# Mutating an antibody Fv against an orphan protein

Our target is an orphan protein: MKKLSKVQLKQQTLVLNVADALEEQARAEIPGMLQCWFDVEYHLFPGSLLLCFQFENDQALKAAEPQLLKWQKRLSAAMVKKGVILKDMRKHLTFTLKGPED

Our starting Fv, numbered sequentially along each chain: VH: QVQLVESGGGVVRPGRSLRLSCAASGFTVSAFGMNWVRQAPGKGLEWVAYIRSGSRNKYYRDSVKGRFTISRDDSKNTLYLQMNSLRTEDTAVYYCARVKSYFRQKGGFSRVMDVWGLGTTVTVSS VL: DIVMTQSPLSLSVTPGEPASISCRSSQSLVDKYGFTLLDWYLQKPGHSPQLLIYLNSNRASGVPDRFSGSGSGTEYTLKISRVEAEDVGVYYCMQSLQLPLTFGQGTKLEIK

Folding the sequences together gives this model.
Amino acid sequence: MKKLSKVQLKQQTLVLNVADALEEQARAEIPGMLQCWFDVEYHLFPGSLLLCFQFENDQALKAAEPQLLKWQKRLSAAMVKKGVILKDMRKHLTFTLKGPED
Amino acid sequence: QVQLVESGGGVVRPGRSLRLSCAASGFTVSAFGMNWVRQAPGKGLEWVAYIRSGSRNKYYRDSVKGRFTISRDDSKNTLYLQMNSLRTEDTAVYYCARVKSYFRQKGGFSRVMDVWGLGTTVTVSS
Amino acid sequence: DIVMTQSPLSLSVTPGEPASISCRSSQSLVDKYGFTLLDWYLQKPGHSPQLLIYLNSNRASGVPDRFSGSGSGTEYTLKISRVEAEDVGVYYCMQSLQLPLTFGQGTKLEIK
């Protein structure tokens, strides 16, 4: 069993806080947005970080697609405030129909 | 606004059946894992059953396997617990709870219950 | 099954004073990716449970910062820096590492 380092535990808390904040915003602003979940390998942080906005159906997802860049920019800004620079912000947030258990 | 409301509880004799309903509003119930958790009078919390998001995988505590069935109806946005062959030890307040999985991970995932229903009371007595 | 043991089972606190609740697990709750799968719930009198702390140390939305969780391995602690009247109720730890999900026995917090 591999433990996260103290730095990696702080990164985990950082990501959880950013994901929660963005989820709250997105659920308020985007029709059909259900939840935000993420995938990350902390030894490859931040490059491996991917936030996923899950939508209830394809229709809602397609309607939201024009906003994708806006939300990628919001993620990048939130991470900068926490001292983390995402080299290419477009790699770190996507829209999906899949849940975290899929 | 996210809400869960249980119904279908009541007083029944041992060996009888009840179906509990958990009506969800503010979110799509099939997109989340869902739990049933019960609490006997004056006792602590006890997990009963879990149904995964997007799938039909269902899990039960040993004492209810074969007697209870968790299910959901997407058209009604409602979670169910069918309780057959009820016993006096099944007497409890039954809560439904939404499971939030904050991250994807192979071999395990959190089952944090971020939204709980109001509860419905089941009394099994002679 | 993972056994969760809370102590104390009952706690009486003067308003404004700190409180501390311990939770011990029969095996480590740290998963193979380093997440600590231990959550805390509060059940206020006459109410359903509510999420308080998730993944050991993260406060749920709307939970005041006087609540904090810590620990590792098999030993975990919930702390309330200054107890208020609204904090009365029963506190439960729960492990989500494996099924069946299991709770501690509960710790009843009362005001002196």

The structures and binding effects here, however plausible, are computed rather than measured.

## 1. VH R52Y

We begin with VH R52Y, predicted to be about as good a binder as the running best, our starting Fv. In CDR-H2, the arginine forms a salt bridge with target E101. Tyrosine gives that up, but keeps the packing and the hydrogen bond to E101's backbone, and also rests against target D102. The trade seems even, and we keep arginine.

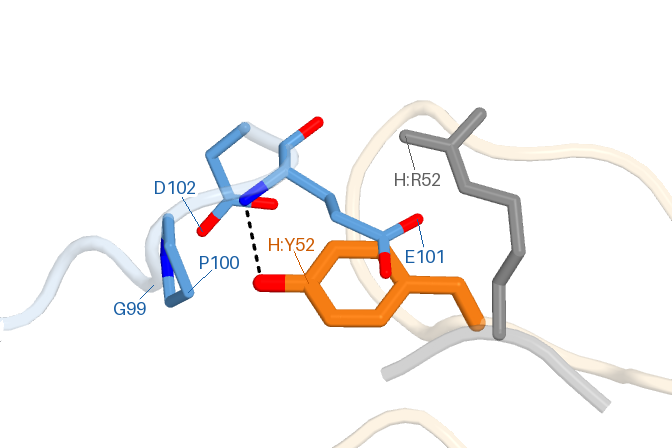
VH R52Y, with the old side chain gray, the new one orange, and target G99 through D102 blue. Throughout, dashed lines are the polar contacts of just the one model drawn; some don't hold up in repeat predictions, and the text doesn't count them.

## 2. VH T28R + VH S53K + VL L55I

So here's the deal with VH T28R + VH S53K + VL L55I: predicted binding is far worse. Originally, VH S53 hydrogen-bonds to target E101, VH T28 grazes target L34 and E56, and VL L55 grazes target L16. The variant cannot be placed reliably, and we cannot divide the blame.

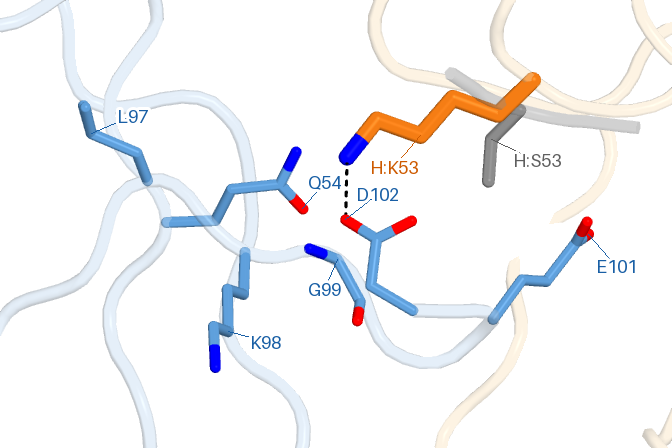
VH S53K with target Q54, K98 and E101.

## 3. VH S53K

With VH S53K alone, modelled binding comes out weaker than for the running best, though the loss is smaller than in step 2. Serine engages target E101 through both backbone and side chain. Lysine might seem a natural partner for glutamate, but this spot probably suits a short hydroxyl group. Where the lysine goes is uncertain.

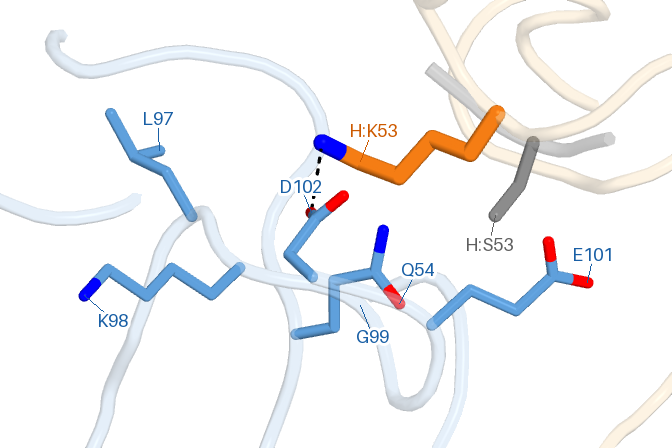
VH S53K beside target L97, K98, G99 and E101.

## 4. VH G26D + VH T28E + VL K32V

Applied to the running best, VH G26D + VH T28E + VL K32V is predicted to disfavor binding. Beforehand, the VH G26 backbone hydrogen-bonds to target R27, VH T28 sits at the rim, and VL K32 brushes target M1 and K2. Each mutation makes the Fv more negative, but without a dependable structure the cause stays open.

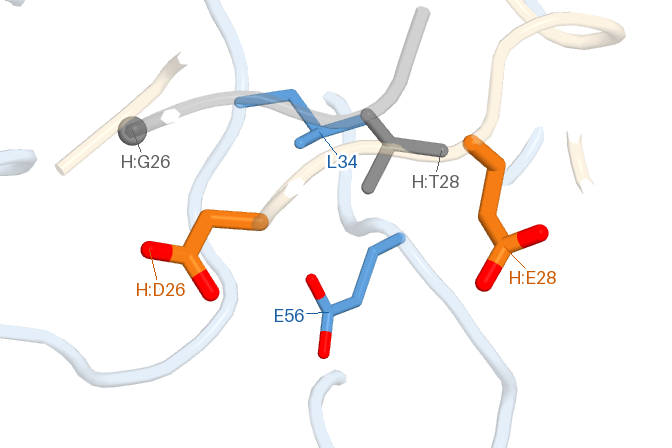
VH G26D + VH T28E with target L34 and E56.

## 5. VH G26Q + VH R104A + VL G34V

For VH G26Q + VH R104A + VL G34V, expected affinity is compromised. In CDR-H3, VH R104 lies against target W37, pairs backbones with F38 and hydrogen-bonds to the D102 backbone. Alanine would remove most of that side chain. The glycines, at target R27 and near target K2 and L4, could matter too, and the new arrangement is unresolved.

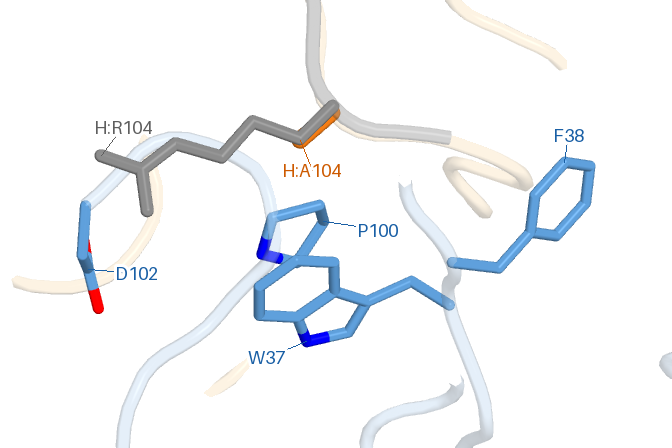
VH R104A with target W37, F38, P100 and D102.

## 6. VH G26D

VH G26D by itself is modelled as about as good a binder as the running best. This CDR-H1 position loses its backbone hydrogen bond to target R27, and the aspartate finds no lasting partner. Elsewhere, VL F35 gains packing against target F38, perhaps compensating. The running best stands.

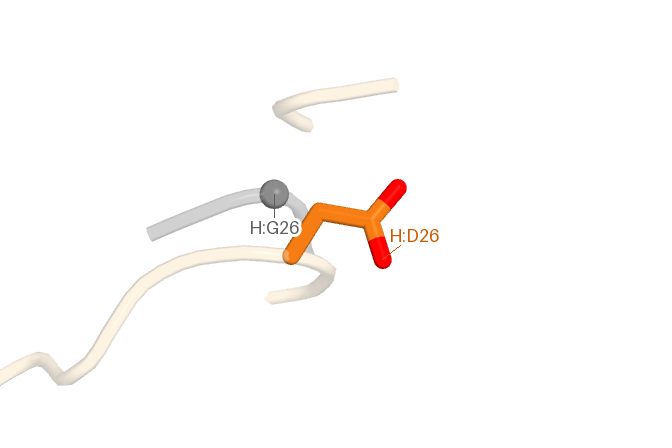
VH G26D, with no target residue close enough to draw.

## 7. VH R52K

Here's the deal with VH R52K: it is predicted to bind about the same. Lysine keeps the packing against target E101 and the hydrogen bond to its backbone, but loses the salt bridge. Tyrosine does likewise, so that bridge looks dispensable. We stay with arginine.

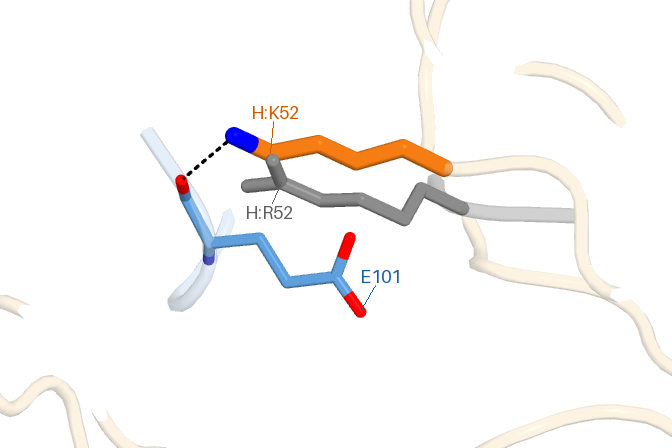
VH R52K next to target E101.

## 8. VL V30L

With VL V30L, computed binding comes out about equal to the running best. The CDR-L1 valine touches target M1, and the longer leucine reaches K3 as well. That extra reach along the target's N-terminus brings no evident benefit, so valine stays.

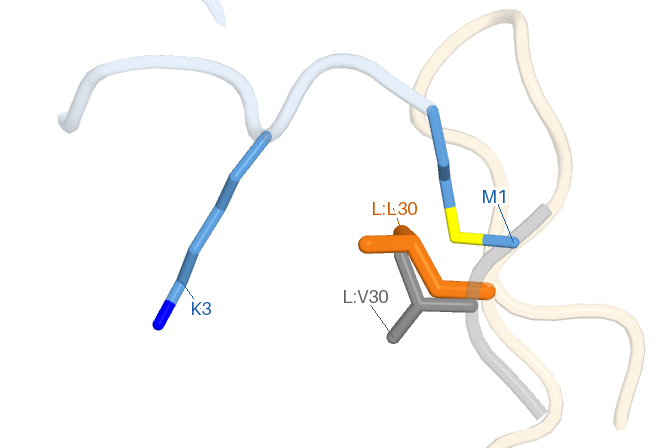
VL V30L with target M1 and K3.

## 9. VH T28Y + VH F32N + VH Y102N

Applied to the running best, VH T28Y + VH F32N + VH Y102N disfavors predicted binding. We add a ring at the rim while removing those of VH F32, against target Q35, and VH Y102, against target L16. Lost packing is a plausible cause, but the variant's contacts are too uncertain to confirm it.

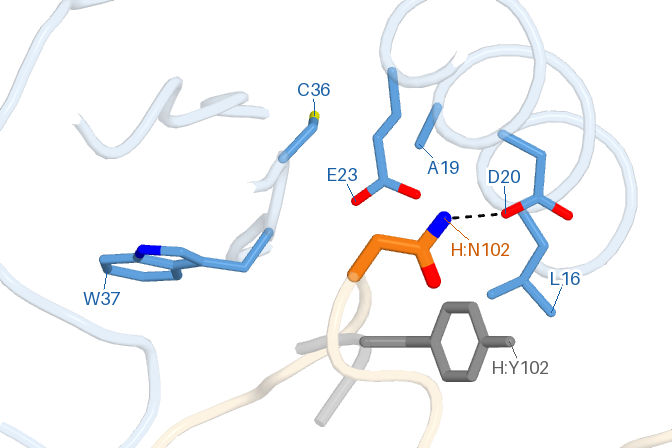
VH Y102N with target L16, D20, E23 and W37.

## 10. VH A31S

For VH A31S, expected affinity is essentially unaltered. The CDR-H1 alanine only skims target L34, Q35 and Q54. Serine settles against L34, and VH R104 picks up target D39. These added contacts do not translate into a gain, and we keep alanine.

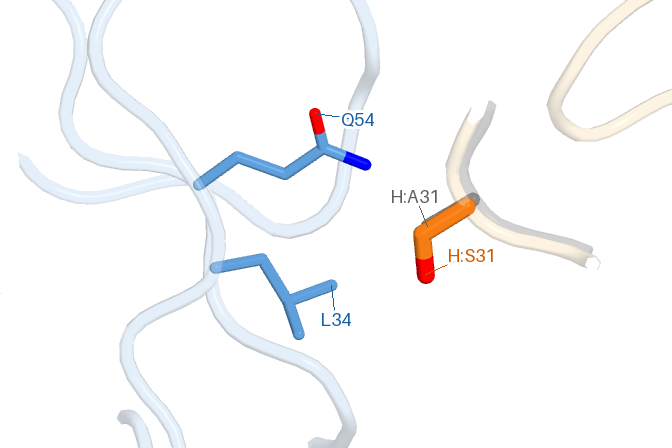
VH A31S with target L34 and Q54.

## 11. VH K100L + VH R104M + VL K32Q

VH K100L + VH R104M + VL K32Q is predicted to be a far worse binder than the running best. VH K100 forms a salt bridge with target E23 and hydrogen-bonds to the C36 backbone, while VH R104 reaches the target D102 backbone. Hydrophobic side chains cannot supply such bonds. We have no trustworthy structure, but removing positive charge near acidic residues probably hurts.

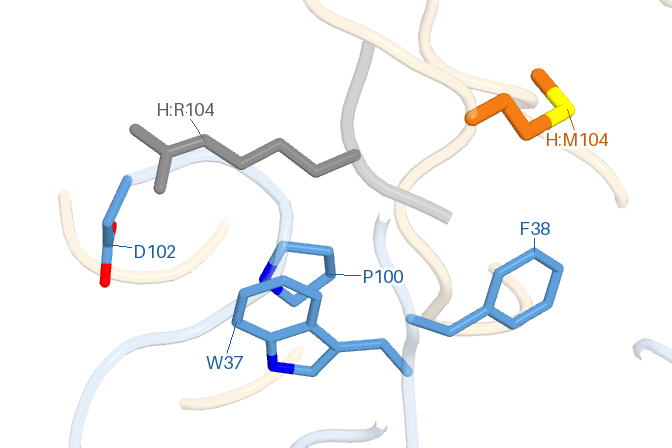
VH R104M, laid onto the earlier design's pose, with target W37, F38, P100 and D102.

## 12. VH Y102G + VH Q105R + VL K32E

So here's the deal with VH Y102G + VH Q105R + VL K32E: it is predicted to bind better. Glycine gives up tyrosine's packing against target L16 but keeps the backbone pairing with F38. VH position 105 has no stable contact before or after, and VL E32 merely brushes target M1.

The neighbors change more. VH K100 moves its salt bridge from target E23 to D20, which VL Y54 releases. VH S101 leaves target P100 to hydrogen-bond with E23 and lie against Q35. Removing the ring may let CDR-H3 resettle, though this step isolates no single mutation. We carry all three forward.

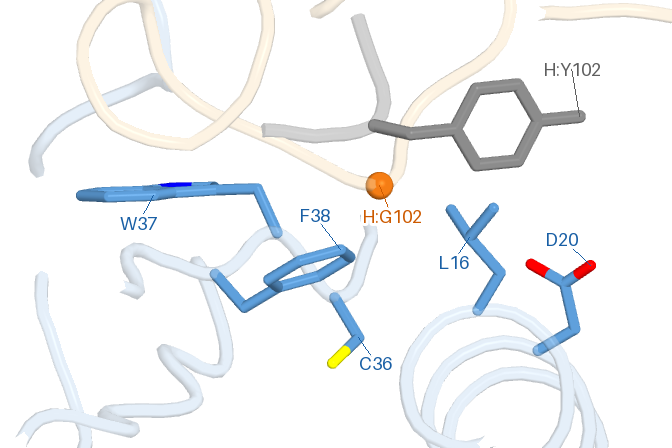
VH Y102G with target L16, D20 and F38.

## 13. VH R52K + VH K100E + VH G107F

With VH R52K + VH K100E + VH G107F, modelled binding comes out far weaker than for the running best. VH R52K alone is tolerated in step 7, and VH G107 has no regular target partner. Suspicion falls on reversing the charge that pairs with target D20, although phenylalanine could also distort the loop. No reliable placement emerges to settle it.

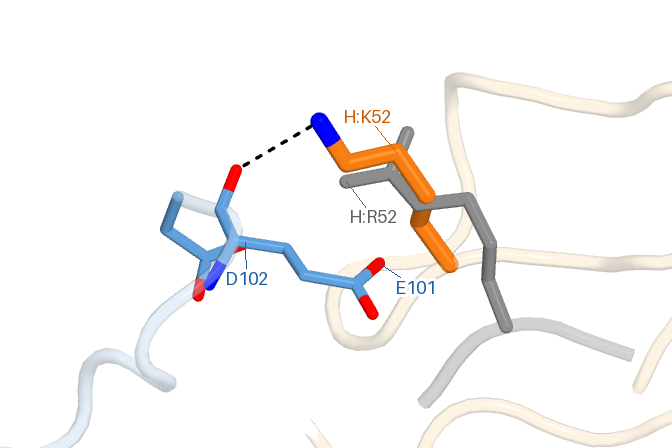
VH R52K with target E101 and D102.

## 14. VH S101A + VH G102Y + VH G107D

Applied to the running best, VH S101A + VH G102Y + VH G107D is computed to disfavor binding. Tyrosine regains target L16, alanine trades target E23 and Q35 for P100, and aspartate finds no steady partner. VH K100 returns to target E23 and VL Y54 to D20, while VL contacts with target K3, L4 and Q12 disappear. The interface seems to slip toward its starting arrangement.

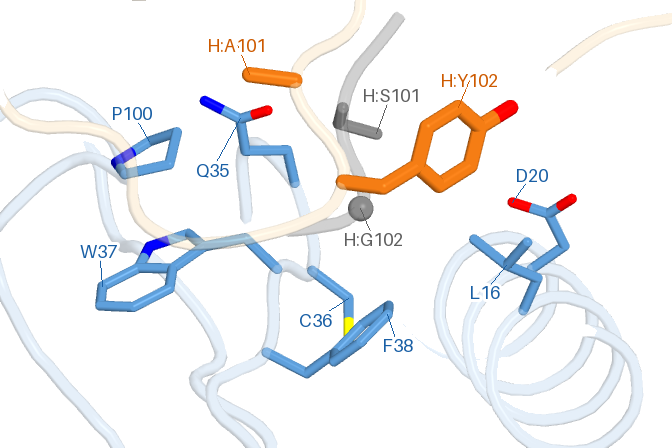
VH S101A + VH G102Y with target L16, Q35, F38 and P100.

## 15. VH G26D

For VH G26D on this running best, predicted affinity is improved. Aspartate keeps the backbone hydrogen bond to target R27 and adds a salt bridge with it, while VH S53 gains a hydrogen bond to target E101. The same mutation is neutral in step 6, so the mutations adopted since may bring R27 within the carboxylate's reach. We carry it forward.

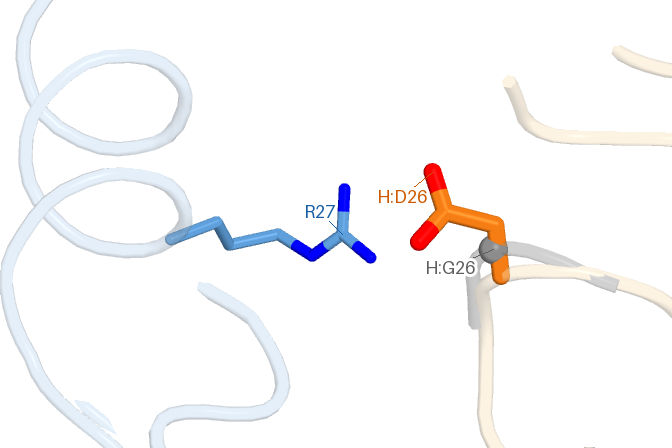
VH G26D with target R27.

## 16. VH S101A

VH S101A is modelled as a far worse binder than the running best. Without the hydroxyl, the hydrogen bond to target E23 goes, and the residue shifts from target Q35 to P100. VL F35 gains target Q12, while VL S72 loses target K3. Because this mutation stands alone, we can infer that the hydroxyl matters greatly.

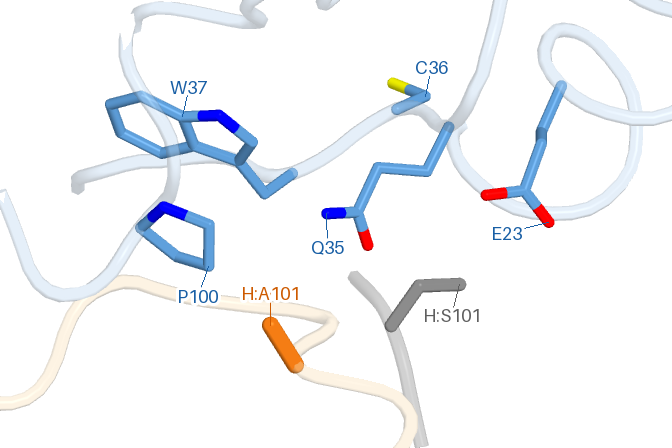
VH S101A with target E23, Q35 and P100.

## 17. VH G102Y

Here's the deal with VH G102Y: predicted binding is far worse. The ring recovers target L16, and the backbone still pairs with F38. But VH K100 switches from target D20 back to E23, VH S101 loses E23, and VH A31 loses target L34. This suggests that glycine helps by leaving its neighbors room for better polar contacts.

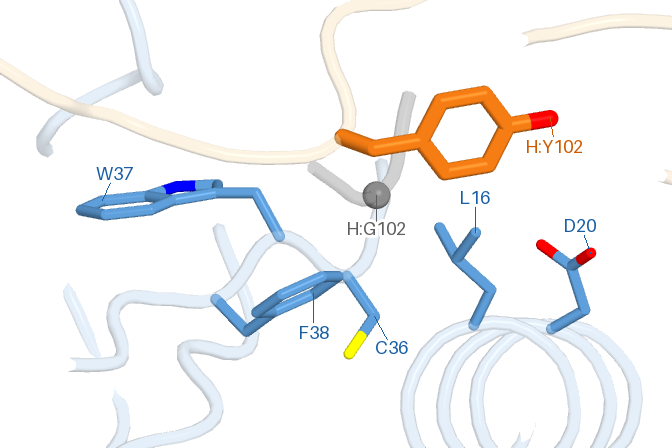
VH G102Y with target L16, D20 and F38.

## 18. VL V30W

With VL V30W, computed binding comes out weaker than for the running best. Valine now rests against target K3, and tryptophan covers K2 as well. VL F35 gains target Q12, but VL S72 loses target K3. Since leucine is tolerated in step 8, the indole may be too bulky, though the contacts don't establish that.

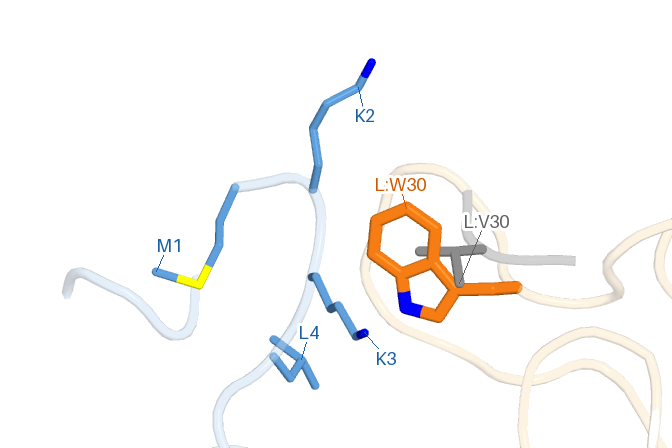
VL V30W with target M1 through L4.

## What the predictions favor

Our overall best comes from step 15 and carries VH G26D + VH Y102G + VH Q105R + VL K32E. It is predicted to bind far better than the start, with moderate confidence in the modelled interface.

Its sequence: VH: QVQLVESGGGVVRPGRSLRLSCAASDFTVSAFGMNWVRQAPGKGLEWVAYIRSGSRNKYYRDSVKGRFTISRDDSKNTLYLQMNSLRTEDTAVYYCARVKSGFRRKGGFSRVMDVWGLGTTVTVSS VL: DIVMTQSPLSLSVTPGEPASISCRSSQSLVDEYGFTLLDWYLQKPGHSPQLLIYLNSNRASGVPDRFSGSGSGTEYTLKISRVEAEDVGVYYCMQSLQLPLTFGQGTKLEIK

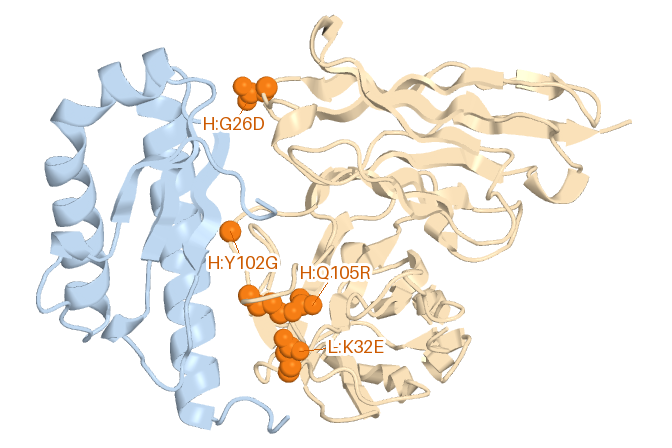
The final complex, with the target pale blue, the Fv pale orange and the mutated side chains as orange spheres.

So what does this target want? The predictions favor a CDR-H3 that pairs backbones with target F38 and offers polar partners to the acidic helix: lysine at VH 100 for D20, and serine at VH 101 for E23. They favor glycine at VH 102, with VH F103 and R104 lying against target F38 and W37.

Around that core, aspartate at VH 26 suits target R27 once the other mutations are in place. VH Y50, R52 and S53 hold target E101, with tyrosine or lysine tolerated at VH 52. VL adds packing against target K3, L4 and L16, and a modest aliphatic side chain suffices at VL 30.

The predictions argue against lysine at VH 53, alanine at VH 101, tyrosine at VH 102 and tryptophan at VL 30. They also caution against replacing VH K100 or R104, though that evidence comes only from combined mutations.